The target was a DUF3795 domain-containing protein from a Dehalococcoidia bacterium.

Target sequence: MEGEHLAAVCGTYCGSCRIYRARHDIDRKNSERVLQRLSEQLNVPVELVTCEGCLHEGRSSIAFERCEVAQCAASKPGVSRCSDCPDFPCNLIIEHCNCGVPHYSDGLKNICRQQKIGIYEWCQEEYERIRCQFCGVSLDWYAQTCYRCGTKNATRITGFLKDRPPDYTHYRA

Starting nanobody, numbered sequentially rather than by an antibody scheme: EVQLVESGGGVVQPGGSLRLSCVASRIDIRFFPMAWYRQTPGNQRDWLATIDDGGSTSYADSVKGRFTVSRDNAKNTVYLQMNSLRPEDTALYYCRDRILFYWGQGTLVTVSS

Predicted starting complex, target first:
């Protein structure tokens, strides 16, 4: 349903990014609230709170030029993602995934999975994994409760932060 | 327009301590994981410590037990308390947000007798 460009350079699935979800979710009322909150939290005008992923044509990411992992791949002919890179795993991607940011923490595992089953199959797995188990709408990385039907869903971040789920309540719209 | 401004660097003897500050403007650090890095000439910036938006911390092995990252959200400031300093800790120290990836300008720490 959604494209392979959502497999980001660093092993993150952009289809679960809160910015991406706010622009692509079918519930406009919820989306407008989320976008306004993101605009305030990021100090970015709401019309500029948009991201189609670092591999989308046009690269309309608010952070692309400052992301060292994305810039590394962009500088290497024949490399789109760390899963395509002959230097994987390198210190840059290891530090990116292990620096304590929850939504990056599955990146190394994801890249290994992408190498094993391919980008298309991996994106299909992530698309199904991020959907609300009751009503089927796509959820962002941190959503615990579906914005549409109220159903509680398991956390979608499984990385190295294993002791207990982080508290993400301040990311809620 | 986001600015991160580090301060508190200086010259200190081995075994000494320093506390670095990173004051943010035009970004509300309550919503951002913040990290400290350091860099020596000719080398890449090395990650040292992260404090997430919920207050959880993580450290590189090279500084664990000697450095402590903390935050004061009311002052929009992140701190790095550096104890038991060694000559190899001499570097330019930077703070960085981990969502939008802005860098500060850095503050110099020199550890020498």
């Amino acid at each position: 349903m959604e494209g392979e460009h959502l497999a980001a350079v660093c092993g993150t699935y952009c289809g679960s990014c809160r910015i991406y979800r706010a622009r692509h979710d079918i519930d406009r009322k919820n989306s407008e609230r989320v976008l306004q909150r993101l605009s305030e939290q990021l100090n970015v005008p709401v019309e500029l709170v948009t991201c189609e992923g670092c591999l989308h044509e046009g690269r309309s990411s608010i952070a692309f030029e400052r992301c060292e992992v994305a810039q590394c791949a962009a500088s290497k002919p024949g490399v789109s993602r760390c899963s395509d890179c002959p230097d994987f795993p390198c210190n840059l991607i290891i530090e990116h995934c292990n620096c304590g940011v929850p939504h990056y923490s599955d990146g190394l595992k994801n890249i290994c999975r992408q190498q094993k089953i391919g980008i298309y199959e991996w994106c299909q797995e992530e698309y199904e994994r991020i959907r609300c188990q009751f009503c089927g709408v796509s959820l962002d990385w941190y959503a615990q409760t579906c914005y549409r039907c109220g159903t509680k869903n398991a956390t979608r971040i499984t990385g190295f932060l294993k002791d207990r789920p982080p508290d993400y309540t301040h990311y809620r719209a | 327009e986001v600015q991160l401004v580090e301060s508190g660097g200086g010259v200190v003897q081995p075994g000494g301590s320093l506390r670095l500050s990173c004051v943010a403007s035009r970004i509300d650090i309550r919503f951002f994981p913040m990290a400290w890095y350091r860099q020596t000439p000719g080398n890449q910036r090395d990650w040292l410590a992260t404090i997430d938006d919920g207050g959880s911390t993580s450290y590189a092995d090279s500084v664990k037990g000697r450095f402590t990252v903390s935050r004061d959200n009311a002052k929009n400031t992140v701190y790095l308390q550096m104890n038991s300093l060694r000559p190899e800790d001499t570097a330019l120290y930077y703070c960085r947000d981990r969502i939008l990836f802005y860098w500060g300008q850095g503050t110099l720490v020199t550890v020498s007798s």

All structures and effects on binding were computed with a model, not measured.

## Design 1: Phe32Tyr, Thr50Met, Ile99Phe

In the starting nanobody, the first reference, Phe32 (CDR1) rested on target Leu42, Thr50 (CDR2) hydrogen-bonded to the backbone of target Cys99, and Ile99 (CDR3) made only glancing contacts. Predicted binding was much weaker with the three mutations, and they were dropped.

Tyr32 bonded to the backbone of target Gln41, and Phe99 met target Leu42 and His103. Met50 lay against target Cys99 and Gly100 but had no hydroxyl to keep the hydrogen bond, one possible cost among the three changes.

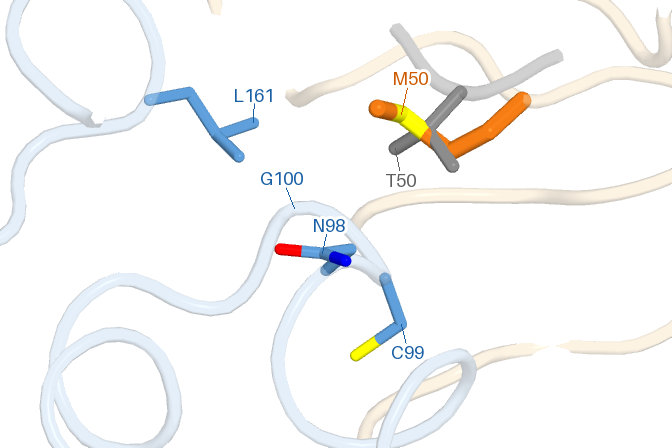
Thr50Met beside target Cys99 and Gly100, with the old side chain gray, the new one orange and target residues blue. Only one of the repeated predictions is pictured each time, with dashes for its possible hydrogen bonds; the text goes by what most predictions agree on, which may be fewer bonds.

## Design 2: Thr50Ser, Leu100Thr, Tyr102Arg

Besides Thr50, this changed two CDR3 residues: Leu100, which touched target Ile62 and made a backbone hydrogen bond to Arg66, and Tyr102, which leaned on that same arginine. Predicted affinity decreased sharply.

The model found no reliable pose. Plausibly, threonine offered Ile62 too little nonpolar surface, or the new arginine repelled target Arg66.

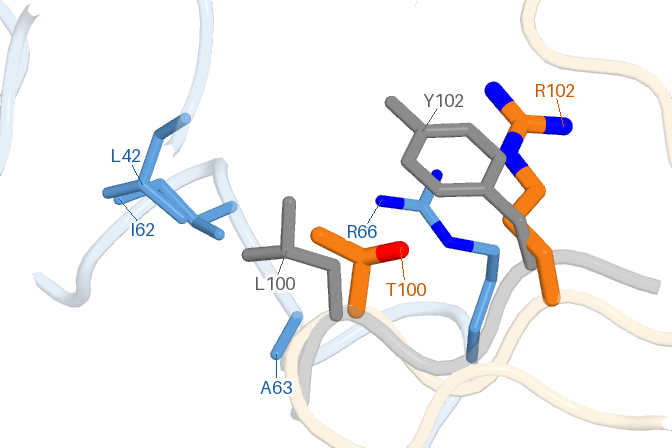
Leu100Thr and Tyr102Arg with target Ile62 and Arg66.

## Design 3: Phe101Ile, Tyr102Asp

CDR3's Phe101 sat among target Ala63, Arg66, Cys67 and Tyr104, with Tyr102 alongside on Arg66. Replacing both rings was predicted to impair binding severely.

The new contacts could not be assigned. Aspartate near an arginine looks attractive, but any charge pairing apparently failed to replace the aromatic packing.

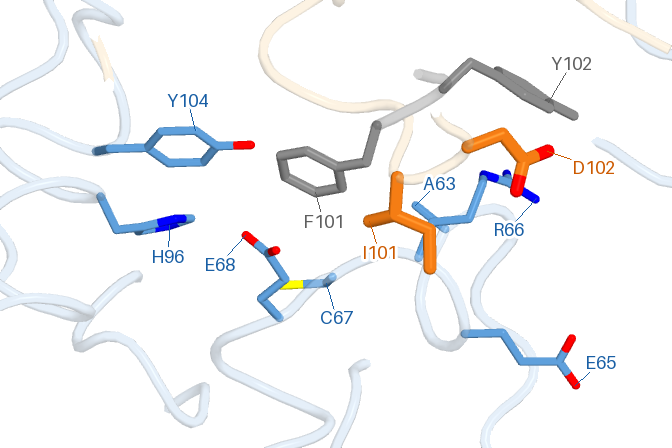
Phe101Ile and Tyr102Asp overlaid on the reference pose, near target Arg66, Cys67 and Tyr104.

## Design 4: Arg26Val, Arg96Ser, Phe101Ala

Arg26 (CDR1) made a backbone hydrogen bond to target Asn43. Arg96 (CDR3) formed a salt bridge with target Glu68 and bonded to the backbone of Arg66, beside the binder's Phe101. This variant was predicted to bind far more weakly.

Its placement was uncertain. Serine cannot form the salt bridge and alanine cannot fill a ring's space, so either loss might have mattered.

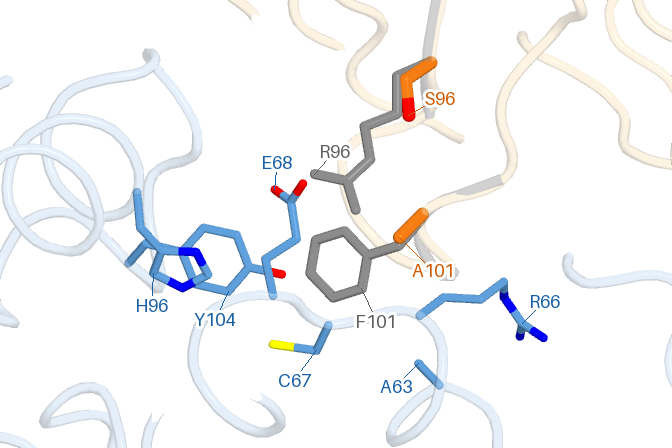
Phe101Ala and Arg96Ser overlaid on the reference pose, near target Arg66, Glu68 and Tyr104.

## Design 5: Phe32Ile, Leu100Gly

Binder Phe32 and Leu100 covered target Leu42 and Ile62, respectively. Predicted binding was greatly reduced by this pair.

No dependable complex emerged. Glycine removes a hydrophobic side chain and loosens the loop, making it a reasonable suspect, although it was not tested alone.

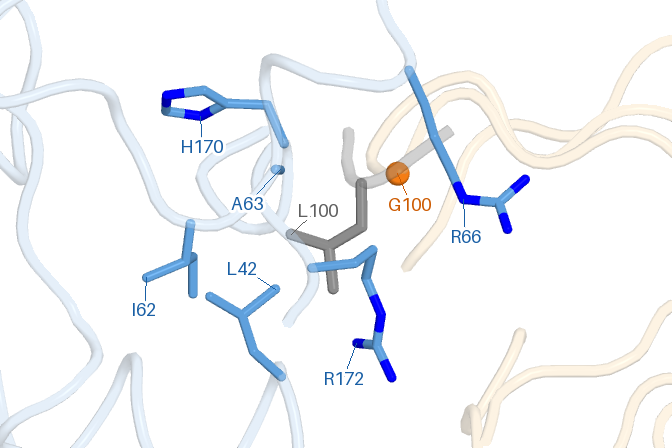
Leu100Gly with target Leu42, Ile62 and Arg66.

## Design 6: Phe101Ala, Tyr102Phe

The two binder rings on target Arg66 were changed again. The result was much weaker predicted binding.

The model could not settle on a pose. Position 102 lost only a hydroxyl while position 101 lost its whole ring, which suggests that Phe101Ala was the larger problem.

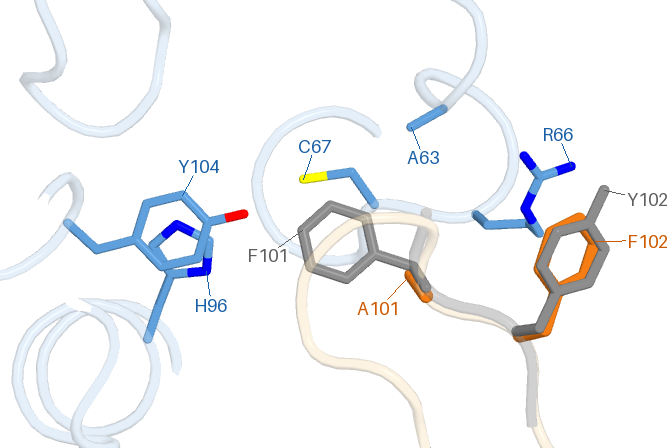
Phe101Ala and Tyr102Phe overlaid on the reference pose, near target Ala63, Arg66 and Tyr104.

## Design 7: Phe31Tyr, Asp53Glu

Phe31 (CDR1) lay against target Gln41, and Asp53 (CDR2) touched and hydrogen-bonded to target His170. Predicted binding was essentially unchanged, so the starting nanobody remained the reference.

Tyr31 kept the Gln41 contact, while the longer Glu53 touched target His170 and Tyr171, shifting its hydrogen bond to the latter. Binder Trp47 and Ser56 gained contacts with target Glu95 and Arg164, respectively, without evident benefit.

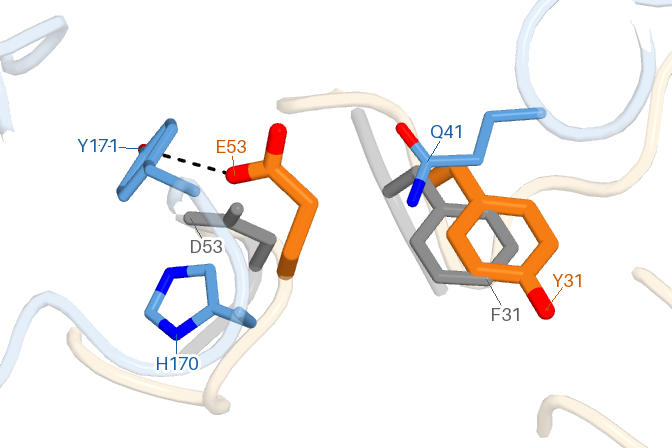
Asp53Glu and Phe31Tyr with target Gln41, His170 and Tyr171.

## Design 8: Arg30Leu, Phe31Ser

In CDR1, Arg30 had no lasting contact with the target, whereas Phe31 rested on its helical Gln41. Predicted affinity decreased.

Leu30 found no steady partner either, and Ser31 still touched Gln41, so the contacts do not explain the drop. Serine may simply cover less surface than phenylalanine or tyrosine.

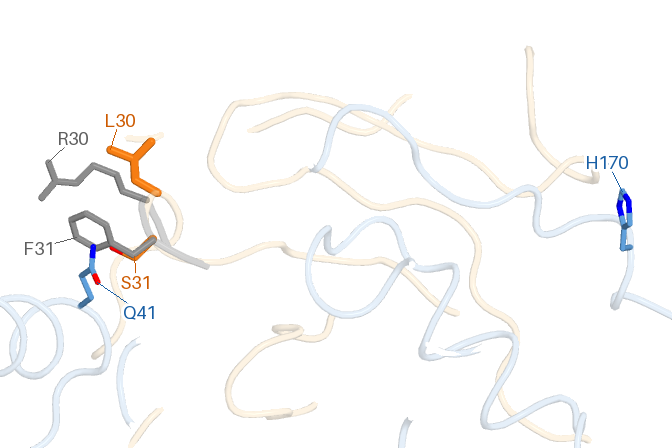
Phe31Ser and Arg30Leu with target Gln41 and His170.

## Design 9: Phe32Thr, Arg98Trp

Binder Phe32 contacted target Leu42, while Arg98 (CDR3) lay along target Cys99 and Val101 and made a backbone hydrogen bond to Tyr104. These mutations were predicted to impair binding and were not kept.

Trp98 spread over target His96, Cys99, Val101 and Tyr104, but Thr32 made no stable contact, and binder Arg96 lost its salt bridge with Glu68. Those losses may have outweighed the indole's extra packing.

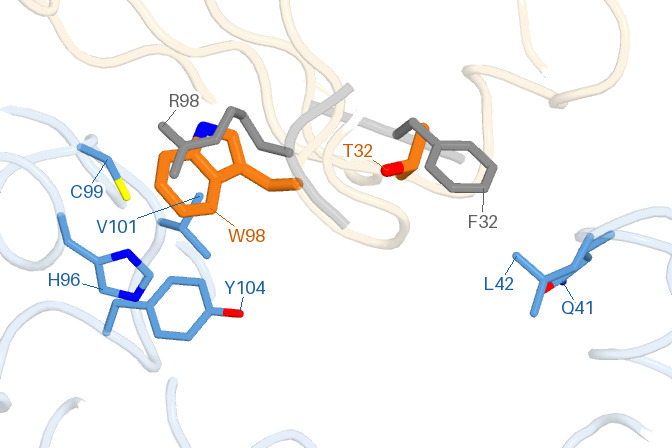
Arg98Trp and Phe32Thr with target Leu42, His96, Val101 and Tyr104.

## Design 10: Asp28Asn, Pro33Phe

In CDR1, Asp28 only grazed target Gln41, and Pro33 sat on target Val101. This design was predicted to bind more tightly and became the reference.

Asn28 remained peripheral, while Phe33 covered both Val101 and target Pro102. Framework Trp47 gained a backbone hydrogen bond to target Glu95, though binder Arg98 lost its Cys99 and Tyr104 contacts. A larger ring on a nonpolar patch is an appealing explanation, but Asn28 may have contributed too.

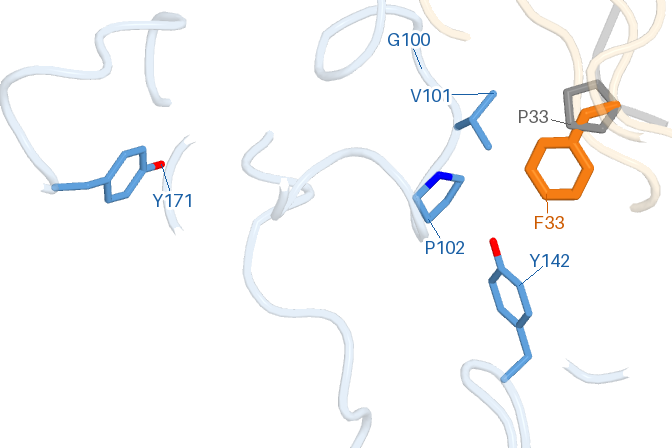
Pro33Phe with target Gly100, Val101 and Pro102.

## Design 11: Ser58Thr, Arg98Lys

Ser58 (CDR2) brushed target Gly100 and Phe160, and binder Arg98 now rested only on target Val101. Predicted binding was stronger, and both mutations joined the reference.

Thr58 settled against Gly100, and Lys98 kept the Val101 contact and the positive charge. Threonine's extra methyl may suit the exposed backbone at a glycine. However, binder Thr50 and Phe101 lost contact with target Gly100 and His96, respectively, so the source of the gain is unclear.

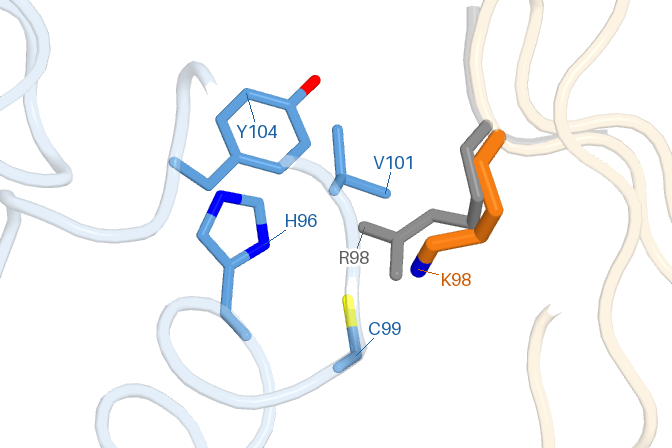
Arg98Lys with target Cys99, Val101 and Tyr104.

## Design 12: Thr50Gln, Phe101Tyr

Binder Thr50 still bonded to the backbone of target Cys99, and Phe101 remained among target Ala63, Arg66, Cys67 and Tyr104. Predicted affinity decreased steeply, leaving the reference as it was.

There was no trustworthy pose to inspect. Glutamine may be too long to reproduce threonine's bond, or the site around Phe101 may not accept a hydroxyl.

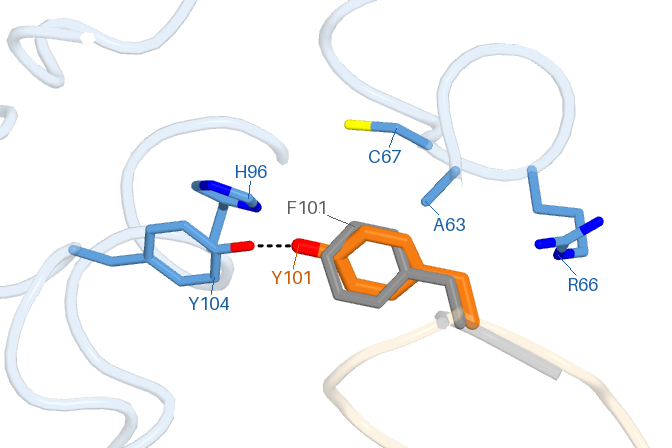
Phe101Tyr with target Ala63, Arg66, Cys67 and Tyr104.

## Design 13: Phe32Ile, Ile99Leu, Leu100Phe

Binder Phe32 lay on target Leu42, Ile99 scarcely reached target Leu42 and Ala63, and Leu100 covered target Ile62. Predicted binding was improved, making this the new reference.

Ile32 kept the Leu42 contact, and Leu99 bridged Leu42 and Ile62. Phe100 extended across target Val44, Leu48 and Ile62 while retaining the backbone bond to Arg66. In CDR1, Ile27 met target Val44 and Asn28 bonded to the backbones of Gln41 and Leu42, while Arg26 lost its bond to Asn43.

Together, the mutations probably buried this hydrophobic patch more fully. The tolerance of Ile32 here also strengthens the suspicion about glycine in design 5.

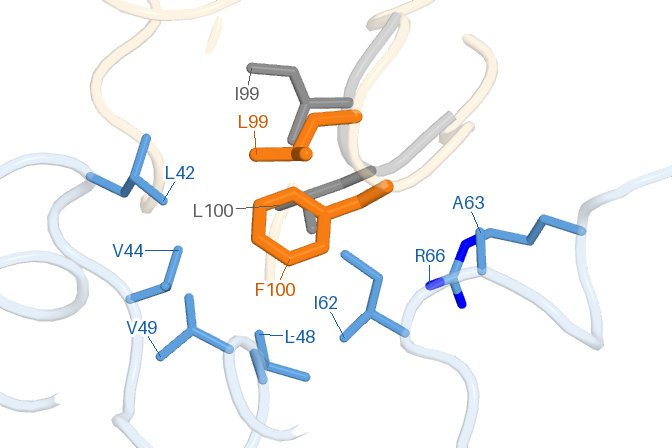
Leu100Phe and Ile99Leu with target Leu42, Val44, Leu48 and Ile62.

## Design 14: Arg26Leu, Phe33Met, Phe100Asp

Binder Arg26 now only skimmed target Asn43 and Val44. Phe33 covered target Val101 and Pro102, and Phe100 covered target Val44, Leu48 and Ile62. The variant was predicted to bind much more weakly and was discarded.

It could not be placed with confidence. Burying aspartate among aliphatic side chains is the likeliest penalty, though losing the Phe33 ring could have added to it.

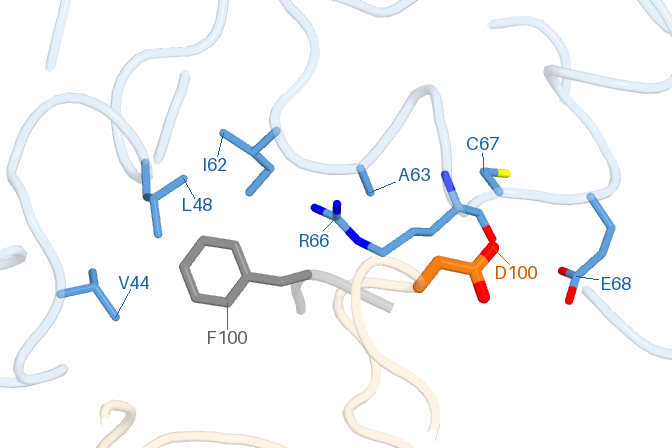
Phe100Asp overlaid on the reference pose, near target Val44, Leu48 and Ile62.

## Design 15: Gly54Asp, Leu99Trp

Gly54 (CDR2) had no consistent partner, while binder Leu99 spanned target Leu42 and Ile62. With these mutations, predicted binding was reduced.

Asp54 hardly reached target Lys162. Trp99 kept both contacts and added target Ile19, but binder Ile27 and Ile32 came away from Val44 and Leu42. The bulky ring may have crowded CDR1.

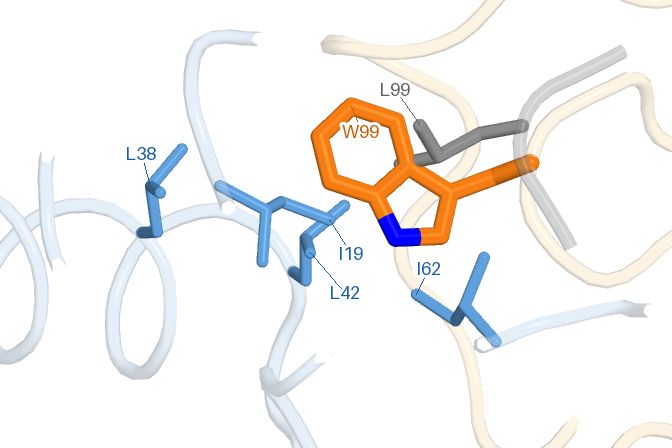
Leu99Trp with target Ile19, Leu42 and Ile62.

## The best design and its lessons

Design 13 was the best overall, with far stronger predicted binding than the start and a confidently modelled interface. It carried Asp28Asn, Phe32Ile, Pro33Phe, Ser58Thr, Arg98Lys, Ile99Leu and Leu100Phe.

Final sequence: EVQLVESGGGVVQPGGSLRLSCVASRINIRFIFMAWYRQTPGNQRDWLATIDDGGSTTYADSVKGRFTVSRDNAKNTVYLQMNSLRPEDTALYYCRDKLFFYWGQGTLVTVSS

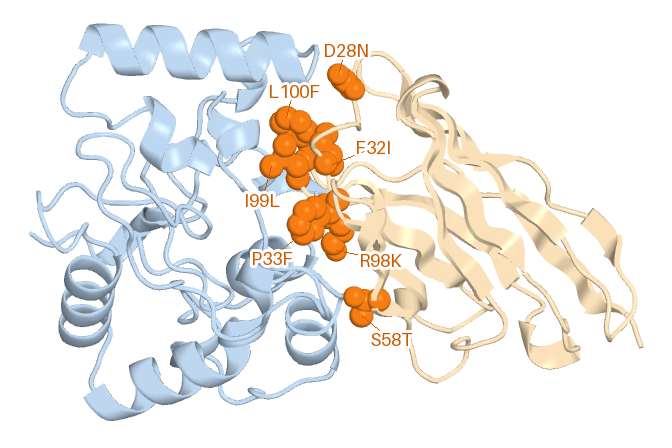
The final complex, with the target pale blue, the binder pale orange and side chains that differ from the start as orange spheres.

The predictions favor hydrophobic cover for target Leu42, Val44, Leu48 and Ile62, supplied by binder Ile27, Ile32, Leu99 and Phe100. They also favor phenylalanine at binder position 33, over target Val101 and Pro102, and at 101, against target Arg66 and Tyr104. The polar anchors worth keeping are Arg96, paired with target Glu68, and Thr50, bonded to the backbone of target Cys99.

Most mutations were tested only in combination, so the warnings are inferences. The predictions argue against replacing binder Phe101 or Thr50, removing the rings at 31 and 102, placing small or polar residues at 100, and putting bulky aromatics at 98 or 99, where new contacts came with losses elsewhere.